A minibinder against the bS18 alanine N-acetyltransferase

The surface that this binder covered was a mixed one: an aromatic-rich loop, a short helix beside it, several strands, and further loops bearing tyrosine and arginine. It belonged to the bacterial enzyme [ribosomal protein bS18]-alanine N-acetyltransferase. Every structure and outcome described here was computed, and nothing about binding was measured.

The target sequence: MSASIRPEAQAQTRAMSPADVYAVAEVEKSSYQFPWSIGIFRDCLLAGYYSQVLEVSGVVSGYSIMSVAGTEAHLLNICVHPSCQRLGYGRQLLNSVLLRADELGVEQVFLEVRPSNDIAIALYESVGFKLVGTHLSYYQAVDGRQDAVIYAVSISSIH

The starting design, a helical minibinder of 64 residues: MFEVYKKMAKRVLREMEEYGFDVERIAEEIFRENGLSLEKVKRDEEALGEFLFNLLKEYKRLRD

Computed backbone of the complex, before any changes:
């Protein structure tokens, strides 16, 4: 009896390093109309933010940026290359972020998202994030038409 | 001290939205106007982190 097993794409997360920033910037450019510059990613590393990359078959295909202050963290962004979306990698990267937060002694992780971003909200809720507020004044400082909604997760609630 | 970086970050965002998206050039000009050097701030982990936190929160409103 012999079954031919196809190699599956291997995906892993790891800490972002300075050598990653060009590949991360390419993921960013592919994902956003107004991308962060490569300098911003370098500055995130210099500032000591907890940054990760997602590799799919050895290719940097996603990233996350998290700032930690005491027992609170802010997920500043999480991004998966458009060609790799809807394959579970966003959840994989988000779970890795939450694991890292737990290792660091973080009790709550916060993020902000547009209320119209149904795909991102569904992802966040799928790992336990819940709506905790809105930032009306955030949009009043810029002539925006949507509030930012704030989601949070308690690390103890995730097991 | 950190309130100054917060105000500067918010101004960078406003100028990005109004005049374009050359973030580093705008930030350098605003730091210079306040008697600061962006390059020196980048060597101060805490100051850079405070500025970046506010910048990226404002940037998210534009980008997302």
């Amino acid at each position: 009896m012999s079954a031919s097993i196809r190699p599956e794409a291997q995906a892993q997360t790891r800490a972002m390093s300075p050598a990653d920033v060009y590949a991360v910037a390419e993921v960013e450019k592919s994902s956003y109309q107004f991308p962060w510059s490569i300098g911003i990613f370098r500055d995130c590393l210099l500032a000591g933010y907890y940054s990760q990359v997602l590799e799919v078959s050895g290719v940097v295909s996603g990233y996350s940026i998290m700032s930690v202050a005491g027992t609170e963290a802010h997920l500043l962004n999480i991004c998966v290359h458009p060609s790799c979306q809807r394959l579970g990698y966003g959840r994989q990267l988000l779970n890795s972020v939450l694991l890292r937060a737990d290792e660091l002694g973080v009790e709550q992780v916060f993020l902000e998202v547009r209320p119209s971003n149904d795909i991102a909200i569904a992802l966040y809720e799928s790992v336990g994030f819940k709506l905790v507020g809105t930032h009306l004044s955030y949009y009043q400082a810029v002539d925006g038409r949507q509030d930012a909604v704030i989601y949070a997760v308690s690390i103890s609630s995730i097991h | 001290m950190f309130e100054v970086y917060k105000k500067m970050a918010k101004r960078v965002l406003r100028e990005m939205e109004e005049y374009g998206f050359d973030v580093e050039r705008i930030a350098e000009e605003i730091f210079r106007e306040n008697g600061l050097s962006l390059e020196k701030v980048k060597r101060d982990e805490e100051a850079l982190g405070e500025f970046l936190f506010n910048l990226l929160k404002e940037y998210k409103r534009l980008r997302d």

At the outset, the binder's fourth helix made most of the contacts, running from the target's Asp43 and Ala47 to its Phe34 and Trp36. Each candidate carried one substitution in the binder and was compared with the parent sequence, meaning the best design up to that point.

The first candidate, D64Y, changed the binder's terminal aspartate, whose backbone hydrogen-bonded to the target's Arg114. It was predicted to be neutral, and the parent sequence stayed. The tyrosine rested against Arg114 and hydrogen-bonded to the target's Asn77, but the binder's Arg63 lost its own bond to Asn77, so gain and loss may have cancelled.

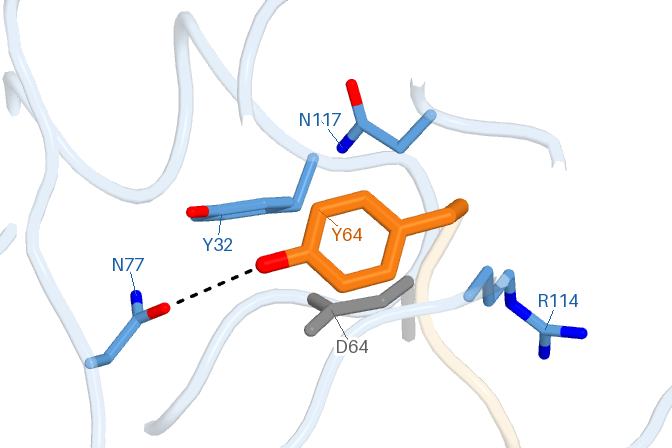
D64Y near the target's Tyr32, Asn77 and Arg114, with the old side chain in gray, the new one in orange and target residues in blue. Each close-up shows one of several predicted models, with close polar atoms joined by dashes; only those that persist from model to model count as bonds in the text.

E58Y replaced a glutamate in the fourth helix that had no lasting contact with the target. This candidate was far superior by the score and became the parent sequence. The tyrosine made no consistent contact either, but the binder moved. Its Met1 and Val4 settled on the target's Ala47, with Val4 also reaching Leu46, while its Lys42, Glu45 and Leu48 gave up contacts with the target's Asp43 or Ala47. The gain probably came from this new placement, which brought in the first helix, although the contacts did not show why tyrosine favored it.

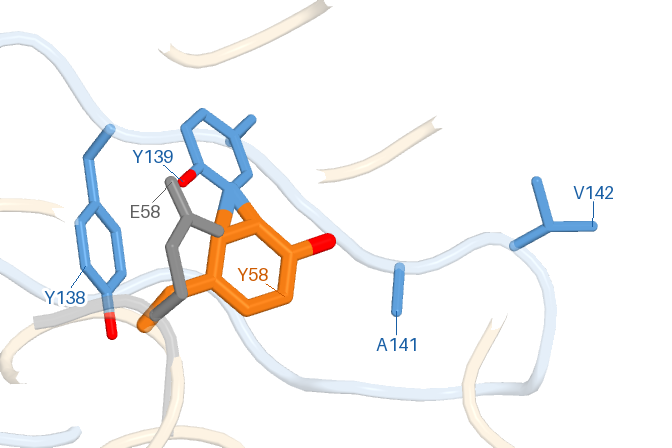
E58Y, shown with the target's Tyr138, Tyr139, Ala141 and Val142.

I30F altered an isoleucine of the second helix that lay away from the target. The substitution was predicted to be strongly deleterious. Phenylalanine also stayed clear of the target, yet the binder's Met1 and Val4 let go, and its Lys42 and Glu45 returned to the target's Asp43 and Ala47, as in the starting design. The ring may have disturbed packing among the binder's own helices.

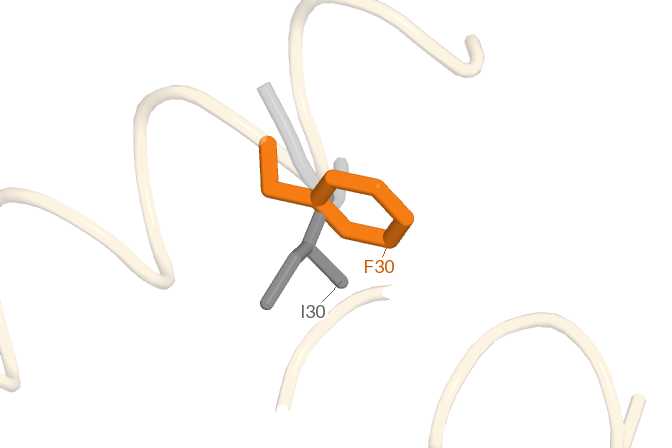
I30F, with no target residue near enough to draw.

I30T put a small polar residue at the same noncontacting position. By the score it was inferior, though less severely. Threonine touched nothing on the target, and the binder again shifted and released its N-terminal contacts. Since both a larger and a smaller residue fared worse, isoleucine presumably fitted the binder's fold particularly well.

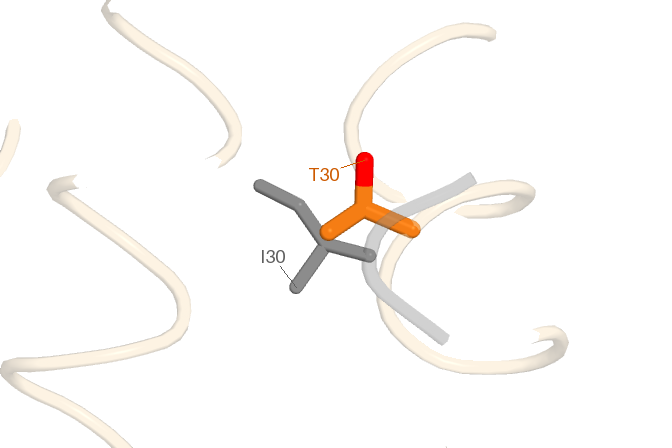
I30T, with no target residue within drawing range.

D64W returned to the terminal aspartate, which now leaned on the target's Arg114. The candidate was far inferior by the score. Tryptophan spread over the target's Glu112, Val113, Arg114 and Ala148, but the binder moved, losing its N-terminal contacts and bringing its Glu24 near the like-charged Asp43 of the target. Accommodating so large a ring may have cost more across the interface than it earned locally.

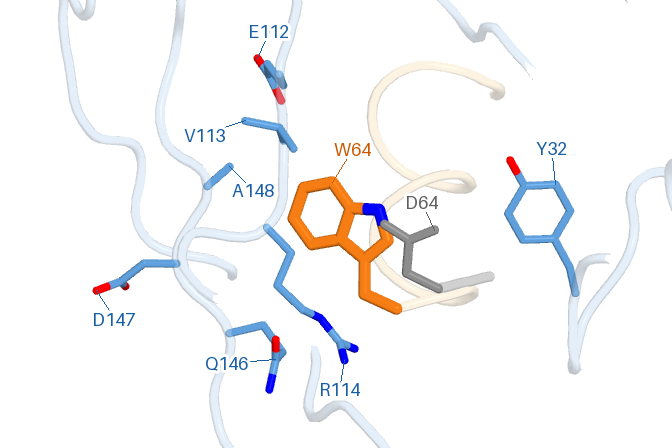
D64W among the target's Tyr32, Glu112, Val113, Arg114 and Ala148.

Y59E changed a fourth-helix tyrosine that lay against the target's Trp36 and Ile40 and hydrogen-bonded to the backbone of its Pro35. A large deleterious effect was predicted. Glutamate kept contact with Trp36 and hydrogen-bonded to it, but no longer reached Ile40, and the binder slipped out of its placement. A charged side chain was probably a poor replacement for a ring on this hydrophobic patch.

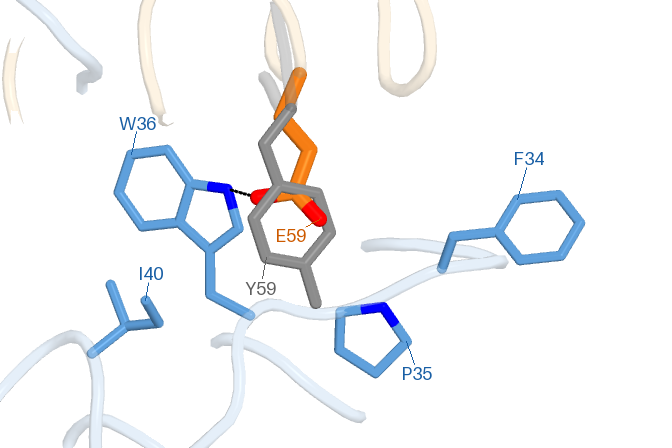
Y59E beside the target's Phe34, Pro35, Trp36 and Ile40.

E29R reversed the charge of a second-helix glutamate that did not engage the target. It was predicted to be deleterious. Arginine found no target partner, and the binder traded its Met1 and Val4 contacts for the earlier ones through Lys42, Glu45 and Leu48. The interface offered no direct explanation.

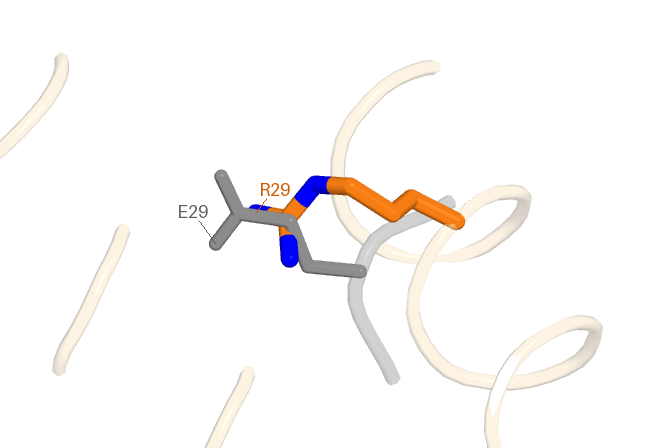
E29R, with no target residue close enough to show.

D64E lengthened the terminal aspartate that rested on the target's Arg114. The prediction was neutral, so the parent sequence was retained. Glutamate formed a salt bridge with Arg114 and touched the target's Tyr32. The pairing made chemical sense, but a salt bridge at a mobile chain end may have been worth little.

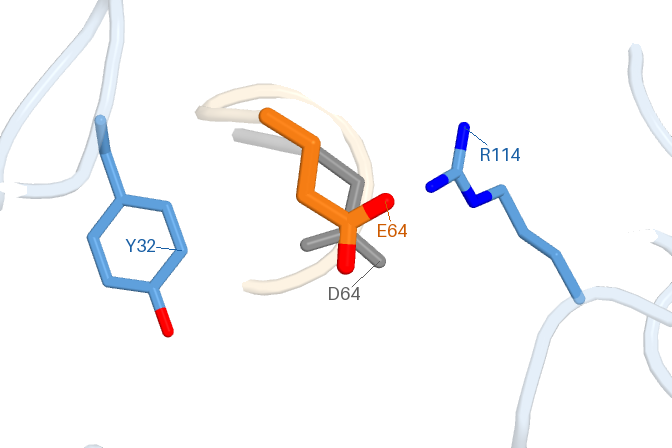
D64E with the target's Tyr32 and Arg114.

Y19Q replaced a first-helix tyrosine that sat on the target's Phe34 and hydrogen-bonded to the backbone of its Pro35. The score barely distinguished this candidate from the parent sequence, which was kept. Glutamine still touched Phe34 without making the hydrogen bond, while the backbone of the binder's Arg63 paired with that of the target's Gln33 and Phe34. Such adjustments may have offset the loss.

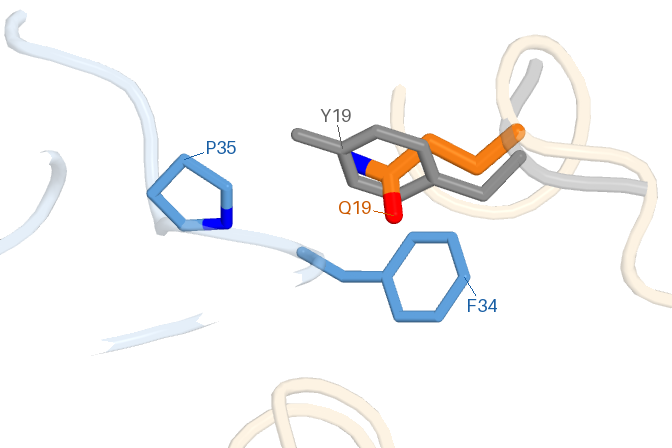
Y19Q next to the target's Phe34 and Pro35.

Y19M exchanged that same tyrosine, with its Phe34 contact and Pro35 bond, for a flexible nonpolar residue. This too was predicted to be neutral and was not carried forward. Methionine stayed on the target's Phe34 and lacked the hydrogen bond. Together, the two candidates suggested that neither the ring nor its hydroxyl was essential here.

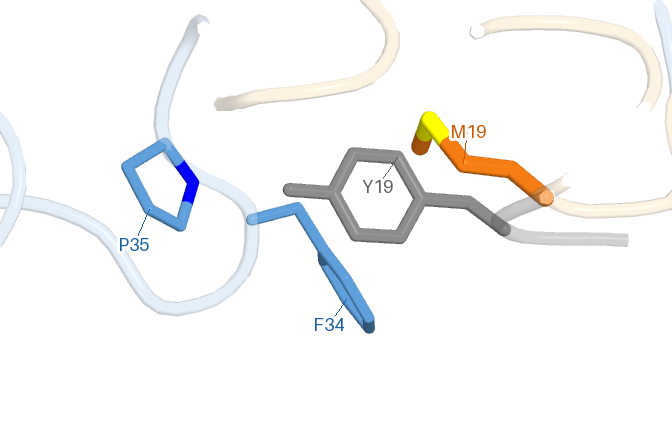
Y19M next to the target's Phe34 and Pro35.

E29I placed a branched hydrophobic residue at the noncontacting Glu29 of the binder. The result was far inferior by the score. Isoleucine made no contact with the target, and the binder's Lys42 and Glu45 again took over from its N terminus. Any cause was probably internal to the binder.

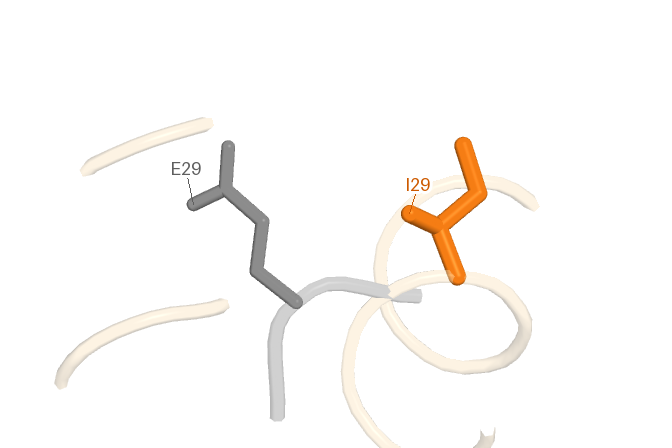
E29I, with no target residue near enough to draw.

F21E changed a phenylalanine, in the loop after the first helix, that rested against the target's Phe34. It was predicted to be highly deleterious. Glutamate made no steady contact, and the binder shifted away from its N-terminal hold. Contact between the two aromatic rings had probably helped to seat the binder, and a carboxylate could not supply it.

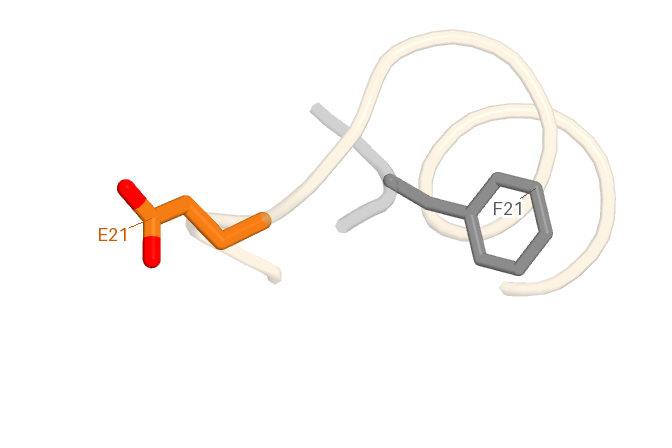
F21E, with no target residue within drawing range.

E15S shortened a first-helix glutamate that hydrogen-bonded to both the side chain and the backbone of the target's Ser37 and lay against its Ile40. The score placed this candidate far below the parent sequence. Serine kept none of these contacts, and the binder's Met1 and Val4 came away too. It was presumably too short to tether the first helix to Ser37.

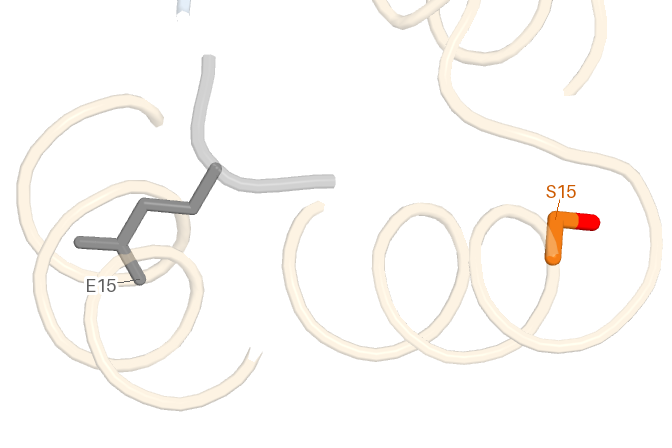
E15S, with no target residue close enough to show.

E29Q removed the charge from the binder's Glu29, which had no target partner, while preserving its size. The prediction was strongly deleterious. Glutamine remained off the interface, and the same shift followed. With arginine, isoleucine and glutamine all inferior, the negative charge may have stabilized the binder in its favored placement, though the target contacts could not confirm this.

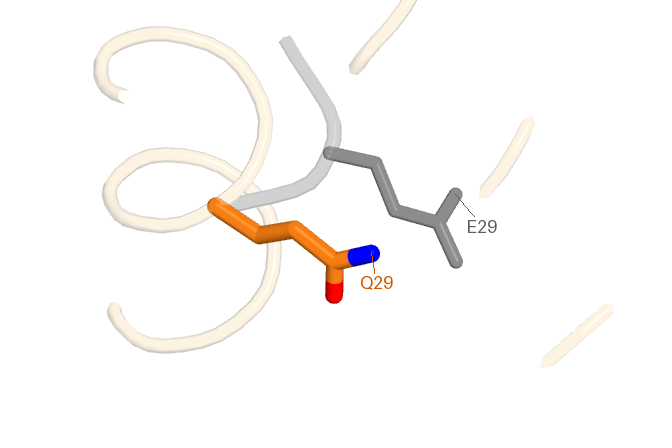
E29Q, with no target residue near enough to draw.

Y59F removed the hydroxyl from the tyrosine that bonded to the target's Pro35 backbone and lay on its Trp36 and Ile40. The substitution was predicted to be beneficial, and this candidate became the parent sequence. Phenylalanine kept both hydrophobic contacts. The binder's Arg63 gained backbone hydrogen bonds to the target's Gln33 and Phe34, and its Asp64 reached the target's Tyr32. The Arg63 bonds had also appeared in neutral candidates, so they were unlikely to be the whole reason. Taken with Y59E, the result suggested that this site favored a nonpolar ring and had no need for a polar tip.

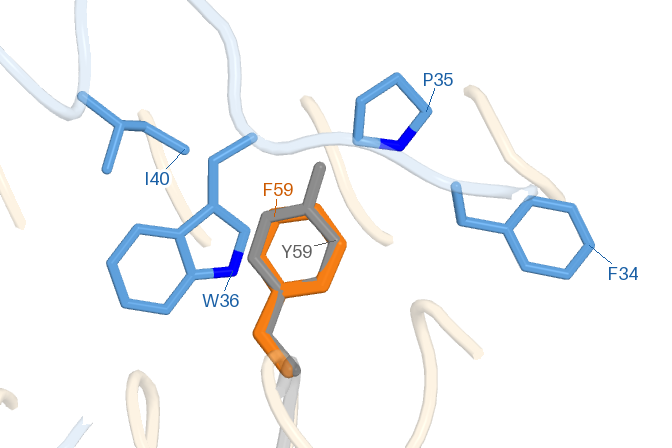
Y59F beside the target's Phe34, Pro35, Trp36 and Ile40.

K57Y replaced a fourth-helix lysine that touched the target's His74 and formed a salt bridge with its Glu112. This candidate was far inferior by the score. Tyrosine hydrogen-bonded to the target's Glu112, His135 and Tyr138, but the salt bridge was gone and the binder lost its N-terminal contacts. The new bonds apparently could not replace a flexible positive charge beside Glu112.

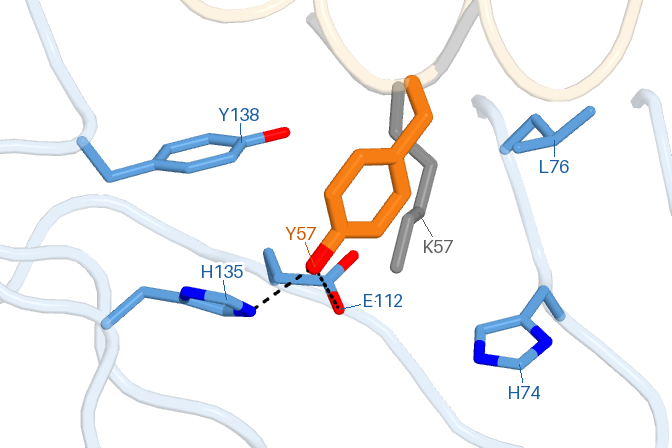
K57Y among the target's His74, Leu76, Glu112, His135 and Tyr138.

The best design overall carried E58Y/Y59F. It was far superior to the start by the score, and its interface was predicted with confidence. In this model, the binder's Tyr58 did touch the target, at Tyr139.

The final sequence: MFEVYKKMAKRVLREMEEYGFDVERIAEEIFRENGLSLEKVKRDEEALGEFLFNLLKYFKRLRD

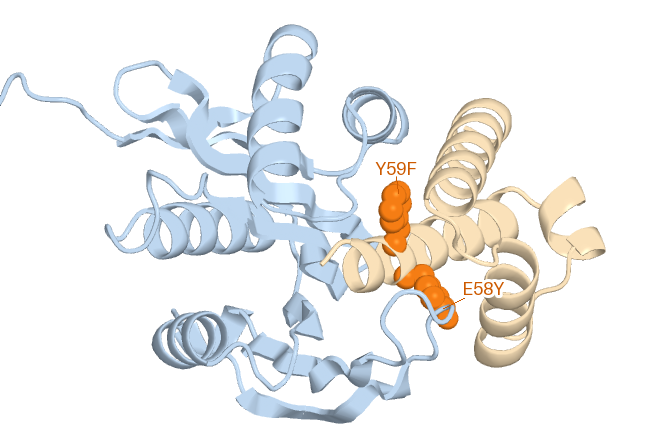
The final complex, with the target in pale blue, the binder in pale orange and the side chains that differ from the start as orange spheres.

For this target, the predictions favored a binder that engaged it with both the first and fourth helices. They favored aromatic residues at binder positions 58 and 21, a nonpolar ring at 59 against the target's Trp36 and Ile40, glutamate at 15 to reach the target's Ser37, and lysine at 57 to pair with the target's Glu112. The final model also placed the binder's Met1 and Val4 on the target's Ala47, its Arg11 against the target's Asp43, its Phe53 on the target's strands, and its Arg63 in a polar network with the target's Glu28, Tyr32 and Asn77, although none of these was varied.

Binder position 19 tolerated glutamine or methionine, and position 64 tolerated glutamate and, in the starting design, tyrosine. The predictions argued against tryptophan at 64, acidic residues at 21 or 59, serine at 15 and tyrosine at 57. They also favored leaving the binder's Glu29 and Ile30 alone: neither touched the target, yet every substitution tried there dislodged the binder's N terminus from the target's Leu46 and Ala47.